User: My target is nucleoside 2-deoxyribosyltransferase from Cladocopium goreaui.

Target sequence: MEPDEPQADDEAMPSAAPRPGRCHLLLSGRFNSERVNNYMKAVKRRLEERRIPAYMVQAQVGQSFAELAWIGLSRAKGMVAFCTSDYGAYTGAGYETFHELEYAHDHQLQIFPIRLCEEWPPAPQDNPRGTIQNKLVFKNGLAFIDDRQMNNAEGAADQIADSVTSSGILFN

Starting minibinder, 83 residues: SDDRVDIIMTREEKEELVRLLVNEGGKVAGLTEKEAKLAYEIFMGRSFRNLKRRGMRFLRDNPEKEEVRRKFERLIEELERRQ

What is the site like?

Advisor: On the target, hydrophobic Ile132 and Leu136 lie beside positive Arg129 and Lys135. A second stretch offers acidic Glu102 and Asp106, plus His105 and a loop containing Gln108. Every structure and binding effect here is computed, not measured. Each mutant is compared with the baseline, the best design up to that point.

User: Before I order Ala29→Lys, is it predicted to hurt binding?

Advisor: Yes, predicted binding suffers, so the baseline stays. Alanine rests against target Lys135 and Leu136. Lysine keeps both contacts and hydrogen-bonds to the backbone of Leu136 and Lys139, but binder Arg53 and Arg57 lose hydrogen bonds to the target's Gln108 loop, which may outweigh the gains.

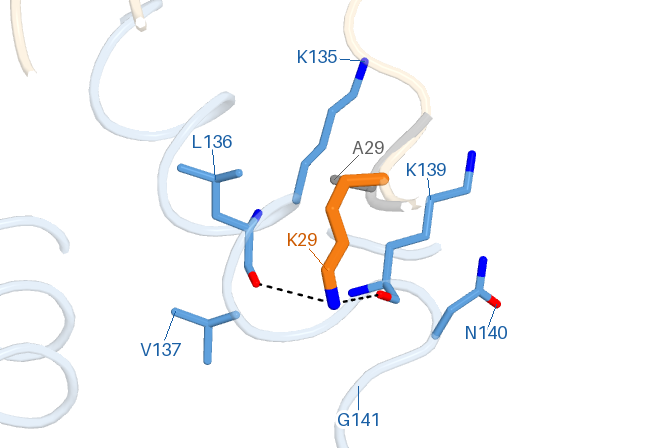
Ala29→Lys near target Lys135, Leu136 and Lys139, with the old side chain gray, the new orange and target residues blue. These views use one predicted model apiece and draw its polar contacts as dashes; only those that persist from model to model count as bonds in the text.

User: Is modelled binding better after Leu31→Ala, or not?

Advisor: It's far worse, with no reliable placement on the target. This loop leucine lies against target Lys135, and alanine is probably too short to supply that packing. Leucine stays.

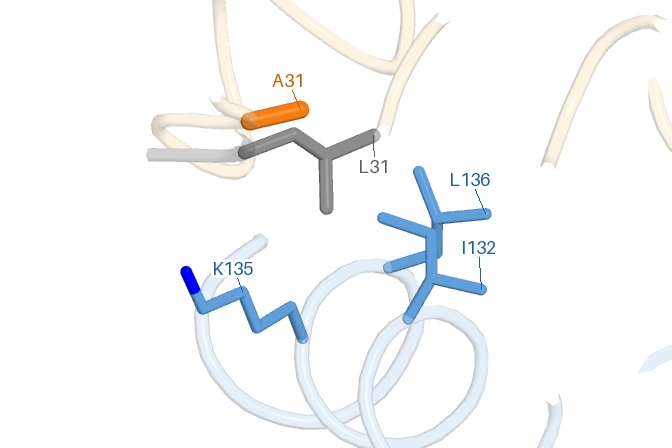
Leu31→Ala beside target Ile132, Lys135 and Leu136.

User: Tell me what Glu35→Asp, Arg57→Ala and Asp61→Asn do to predicted affinity.

Advisor: They lower it sharply, leaving the binding position uncertain. In the baseline, Glu35 forms a salt bridge with target Lys135, Arg57 hydrogen-bonds to the target backbone, and Asp61 grazes target Asn140. Disturbing the first two is a plausible cause, but no swap is isolated.

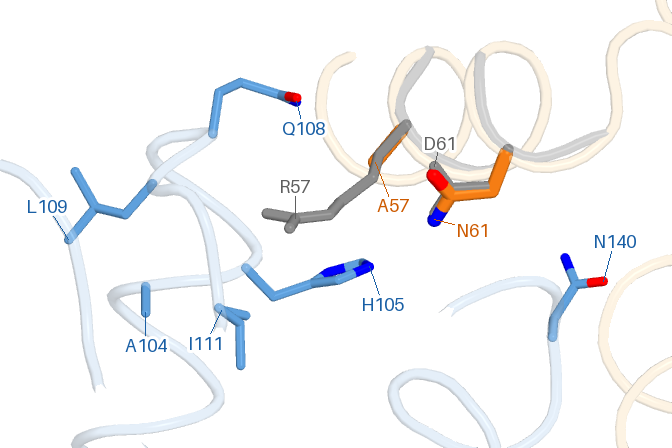
Arg57→Ala and Asp61→Asn, overlaid on the earlier pose, near target His105, Leu109 and Asn140.

User: Would Gly25→Asn, Glu35→Val and Arg46→Asp be expected to hurt binding?

Advisor: Yes, badly, and no dependable complex emerges. Binder Gly25 only brushes target Leu136. Valine cannot keep the salt bridge to target Lys135, and aspartate puts a negative charge where arginine pairs with target Glu102. Any of these could contribute.

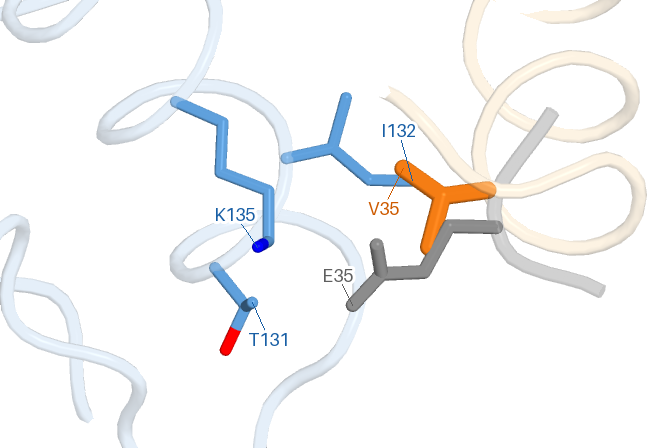
Glu35→Val beside target Thr131, Ile132 and Lys135.

User: Is predicted binding better after Ile42→Glu?

Advisor: Better, yes, and this becomes the baseline. Isoleucine leans on target Arg129, whereas glutamate gives up that packing and sits near target Glu102, another negative charge. The contacts don't explain the gain.

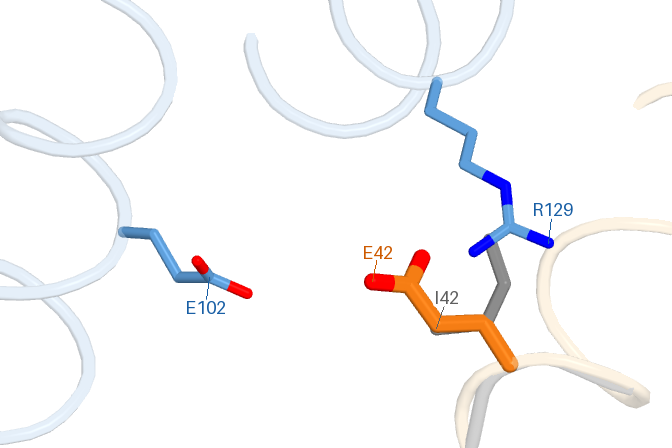
Ile42→Glu near target Glu102 and Arg129, with the old binder overlaid on the new pose.

User: What do Ala29→Gln and Arg46→Asn do to computed affinity?

Advisor: They lower it greatly, and the binder has no clear placement. Binder Arg46 now pairs with target Glu102 and Asp106, salt bridges that neutral asparagine cannot make. Glutamine may also crowd alanine's spot against target Lys135 and Leu136. Neither is kept.

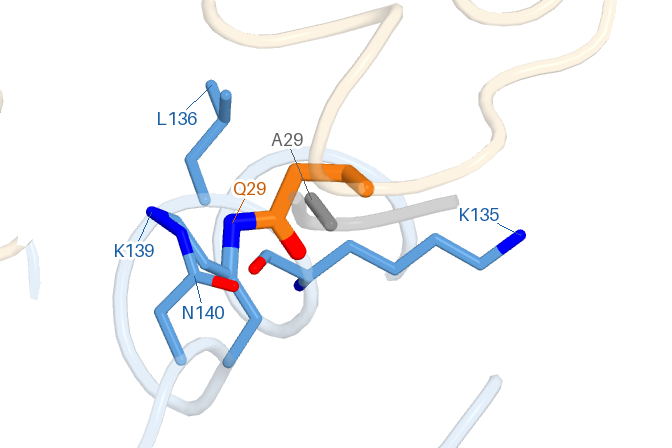
Ala29→Gln near target Lys135, Leu136 and Asn140.

User: Before I order Glu35→Ala, Arg57→Ser and Asp61→Ser, do they hurt modelled binding?

Advisor: Yes, severely, with no trustworthy pose. Alanine removes the charge facing target Lys135, and serine probably cannot match arginine's reach to target His105 and Leu109. Binder Asp61 has little contact to lose, though the effects can't be separated.

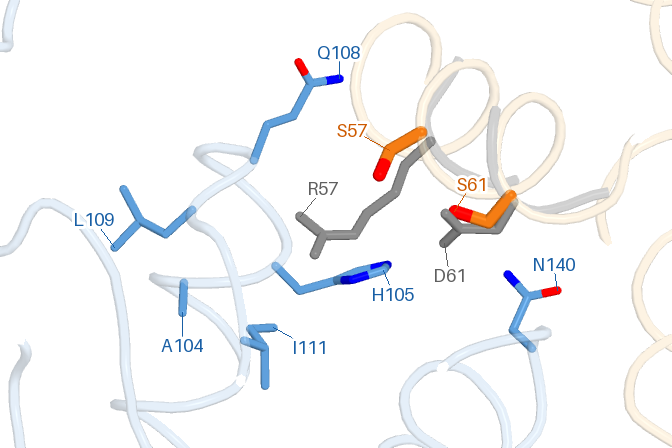
Arg57→Ser and Asp61→Ser, overlaid on the earlier pose, near target His105, Leu109 and Asn140.

User: Is binding predicted to improve with Glu35→Ile and Leu38→Met?

Advisor: No, it's much worse, and the docking is unresolved. Both original residues touch target Ile132, and the glutamate also pairs with target Lys135. Every mutant altering binder Glu35 fares very poorly, suggesting that its bridge matters, although it never changes alone.

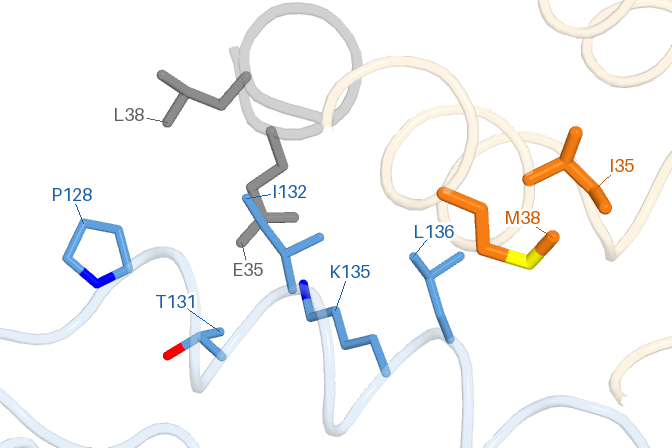
Glu35→Ile and Leu38→Met, overlaid on the earlier pose, near target Pro128, Ile132 and Lys135.

User: Tell me what Ala39→Gly and Glu42→Arg do to expected affinity.

Advisor: They lower it steeply, leaving no convincing complex. The alanine only skims target Ile132, but glycine may loosen the binder's second helix. Arginine could complement target Glu102, which the glutamate sits near, yet be repelled by target Arg129. The cause stays uncertain.

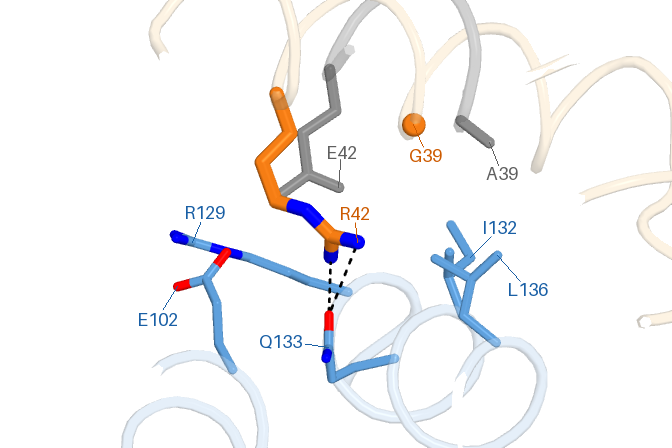
Glu42→Arg and Ala39→Gly near target Glu102, Arg129 and Ile132.

User: Would Glu13→Asp, Phe43→Tyr and Asn50→Gln hurt predicted binding?

Advisor: No, they actually help, and all three join the baseline. Tyrosine keeps phenylalanine's contact with target Leu136, glutamine packs against target Asp106 where asparagine makes a hydrogen bond, and position 13 has no stable target contact either way. Binder Leu31 also gains contact with target Leu136, and binder Leu38 a backbone hydrogen bond with target Arg129. The overall fit may be snugger, but no single swap earns the credit.

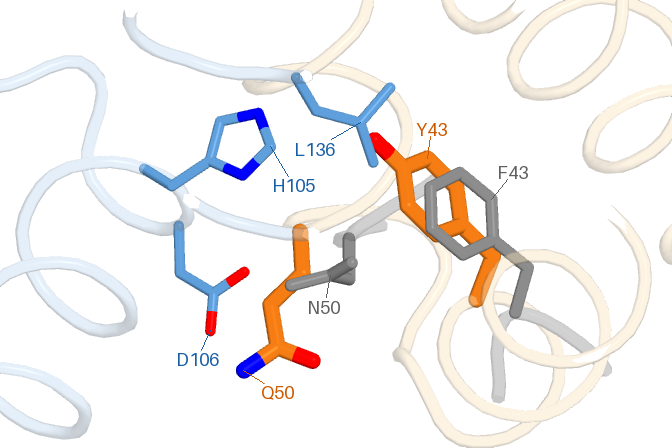
Asn50→Gln and Phe43→Tyr with target His105, Asp106 and Leu136.

User: Is computed binding better after Ala29→Lys, Arg53→Gln and Phe58→His, or not?

Advisor: It's far worse, without a credible pose. Lysine at 29 is already unfavorable alone in the starting design. The other swaps may disturb binder Arg53's packing along target Asp106, His107 and Gln108, and binder Phe58's against target Asn140.

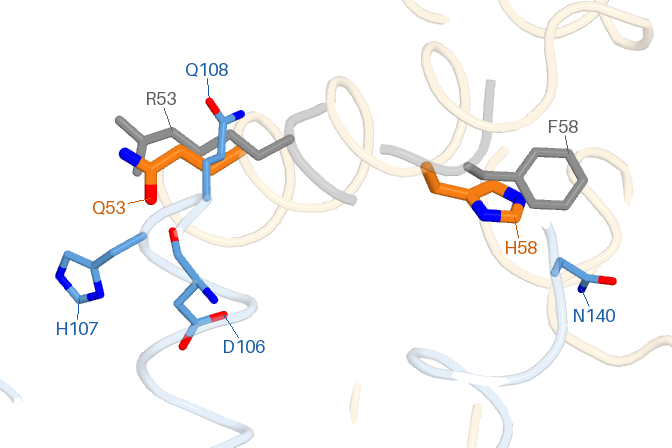
Arg53→Gln and Phe58→His near target Asp106, His107, Gln108 and Asn140.

User: What does Ala39→Met do to predicted affinity?

Advisor: It lowers it, so alanine stays. Alanine hardly reaches target Ile132 and Leu136. Methionine does settle against Leu136, but binder Leu31 and Tyr43 lose their packing there, so the larger side chain seems to displace its neighbors.

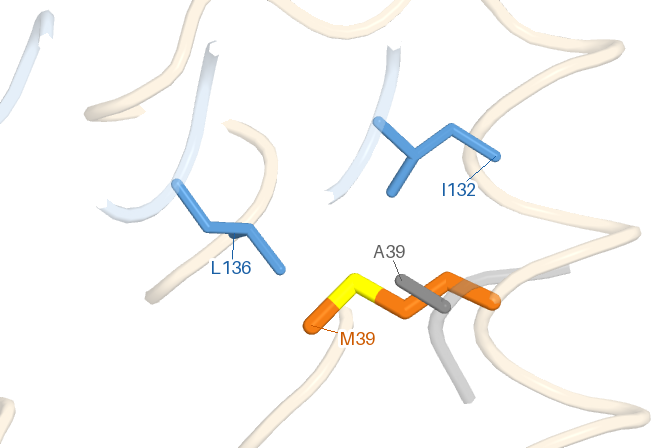
Ala39→Met beside target Ile132 and Leu136.

User: Before Arg57→Ile goes on the order sheet, is it expected to hurt binding?

Advisor: Yes, predicted binding suffers greatly. Arginine hydrogen-bonds to the backbone of target Ala104 and Leu109 and lies against Gln108 and Ile111. Isoleucine touches only target His105 and Gln108. Its short, branched side chain may give up the hydrogen bonds without reaching far enough to compensate.

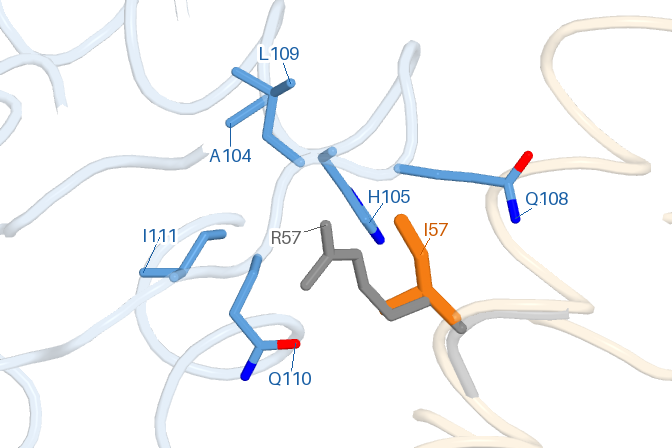
Arg57→Ile among target His105, Gln108 and Ile111.

User: Is modelled binding better after Tyr43→Phe and Arg54→Lys?

Advisor: Not better; it's about unchanged, so the baseline holds. Phenylalanine has less contact with target Leu136. Lysine keeps arginine's bridge to target Asp106 and adds one to Glu102, but loses the packing against His105. The pose shifts and binder Glu42 pairs with target Arg129, so gains and losses may cancel.

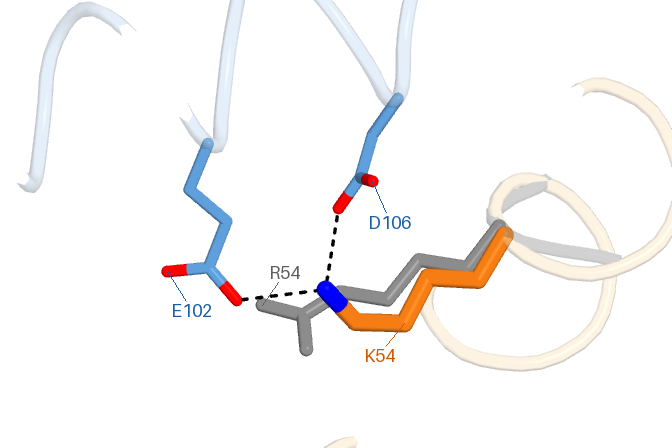
Arg54→Lys near target Glu102 and Asp106, with the old binder overlaid on the new pose.

User: Tell me what Ala29→Gly and Arg57→Met do to computed affinity.

Advisor: They raise it, and both enter the baseline. Glycine gives up alanine's packing, just grazing target Lys135 and Lys139. Methionine loses arginine's hydrogen bonds but lies against target His105, Gln108 and Ile111, while binder Arg60 picks up bonds to the backbone of target Gln108 and Leu109. A long, unbranched side chain may provide the reach isoleucine lacks, though glycine could share the credit.

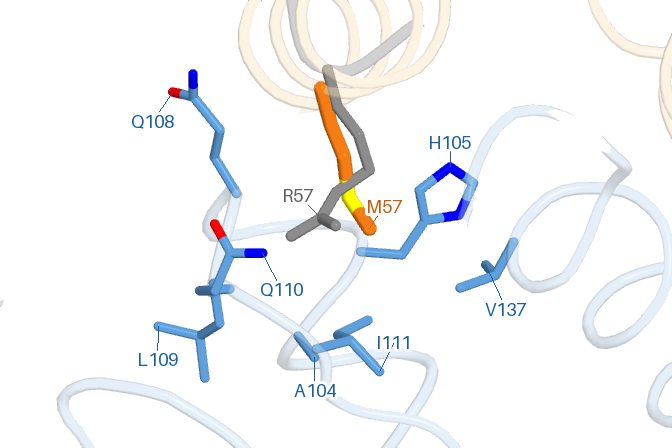
Arg57→Met among target His105, Gln108, Leu109 and Ile111.

User: Would Met57→Arg with Ile76→Met hurt predicted binding?

Advisor: Yes, it suffers, and neither is kept. Arginine regains its bonds to target Ala104 and Leu109, but binder Arg60 loses its own to the target backbone. Position 76 makes no lasting target contact, so this points toward methionine at 57, although an indirect effect from 76 remains possible.

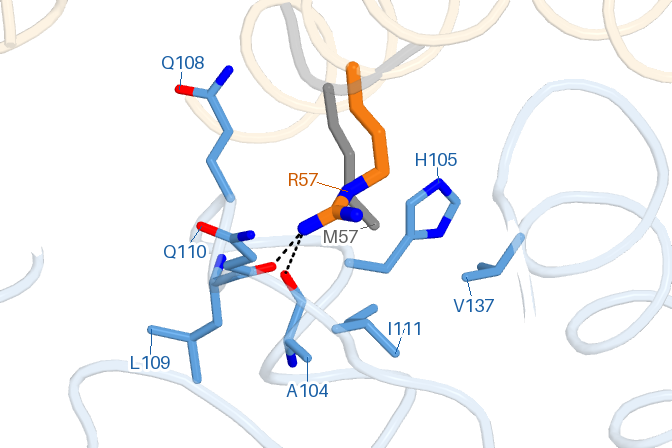
Met57→Arg near target Ala104, Gln108, Leu109 and Ile111.

User: Is expected binding better after Glu42→Ile, Arg46→Met and Met57→Arg?

Advisor: No, it's worse. Isoleucine again meets target Arg129, and arginine at 57 bonds to the target backbone but lacks methionine's contact with target Ile111. At 46, the salt bridges to target Glu102 and Asp106 vanish with nothing steady in their place, a likely cost that this mutant doesn't isolate.

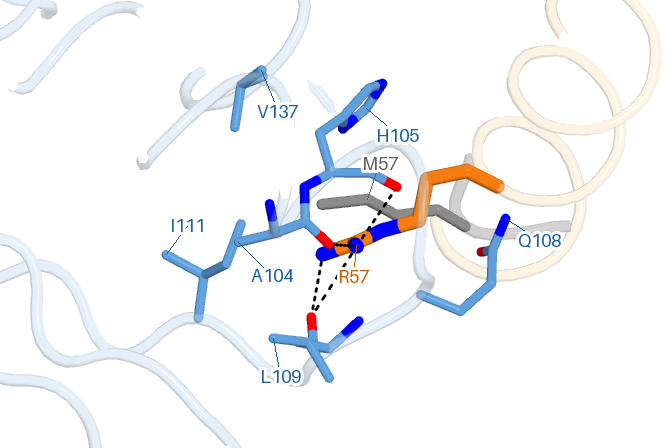
Met57→Arg near target Ala104, His105 and Leu109.

User: Which design comes out best overall?

Advisor: The current baseline, predicted to bind far better than the start, with a confidently modelled interface. It carries Glu13→Asp, Ala29→Gly, Ile42→Glu, Phe43→Tyr, Asn50→Gln and Arg57→Met.

Final sequence: SDDRVDIIMTREDKEELVRLLVNEGGKVGGLTEKEAKLAYEEYMGRSFRQLKRRGMMFLRDNPEKEEVRRKFERLIEELERRQ

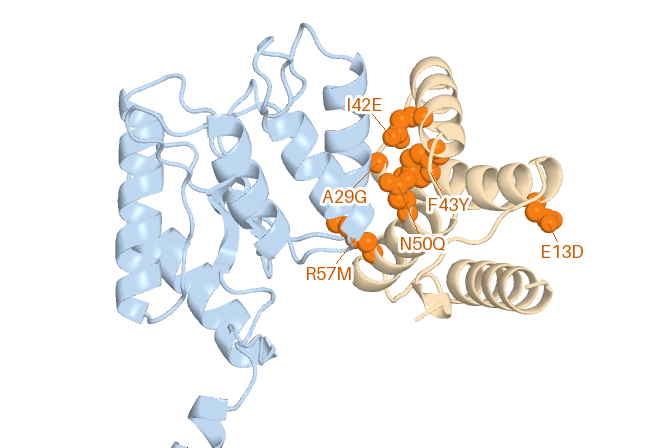
The final complex, with the target pale blue, the binder pale orange and side chains that differ from the start as orange spheres.

User: What does this target want from a binder?

Advisor: The predictions favor hydrophobic cover over target Ile132 and Leu136, supplied by binder Leu31, Leu38 and an aromatic ring at 43, with Leu31 the best supported. Beside that patch, they favor binder Glu35 pairing with target Lys135.

Facing target Glu102 and Asp106, they favor positive charge from binder Arg46 and Arg54, though lysine seems tolerated at 54. Around the target's Gln108 loop, they favor a long, flexible side chain at binder position 57, preferably methionine reaching target Ile111, while binder Arg60 bonds to the backbone. Glutamate is preferred over isoleucine at binder position 42, for unclear reasons.

They disfavor bulk at binder positions 29 and 39, trimming Leu31 to alanine, and short or branched side chains at 57. Removing the charges at 35 and 46 also looks costly, though that evidence comes only from combined swaps.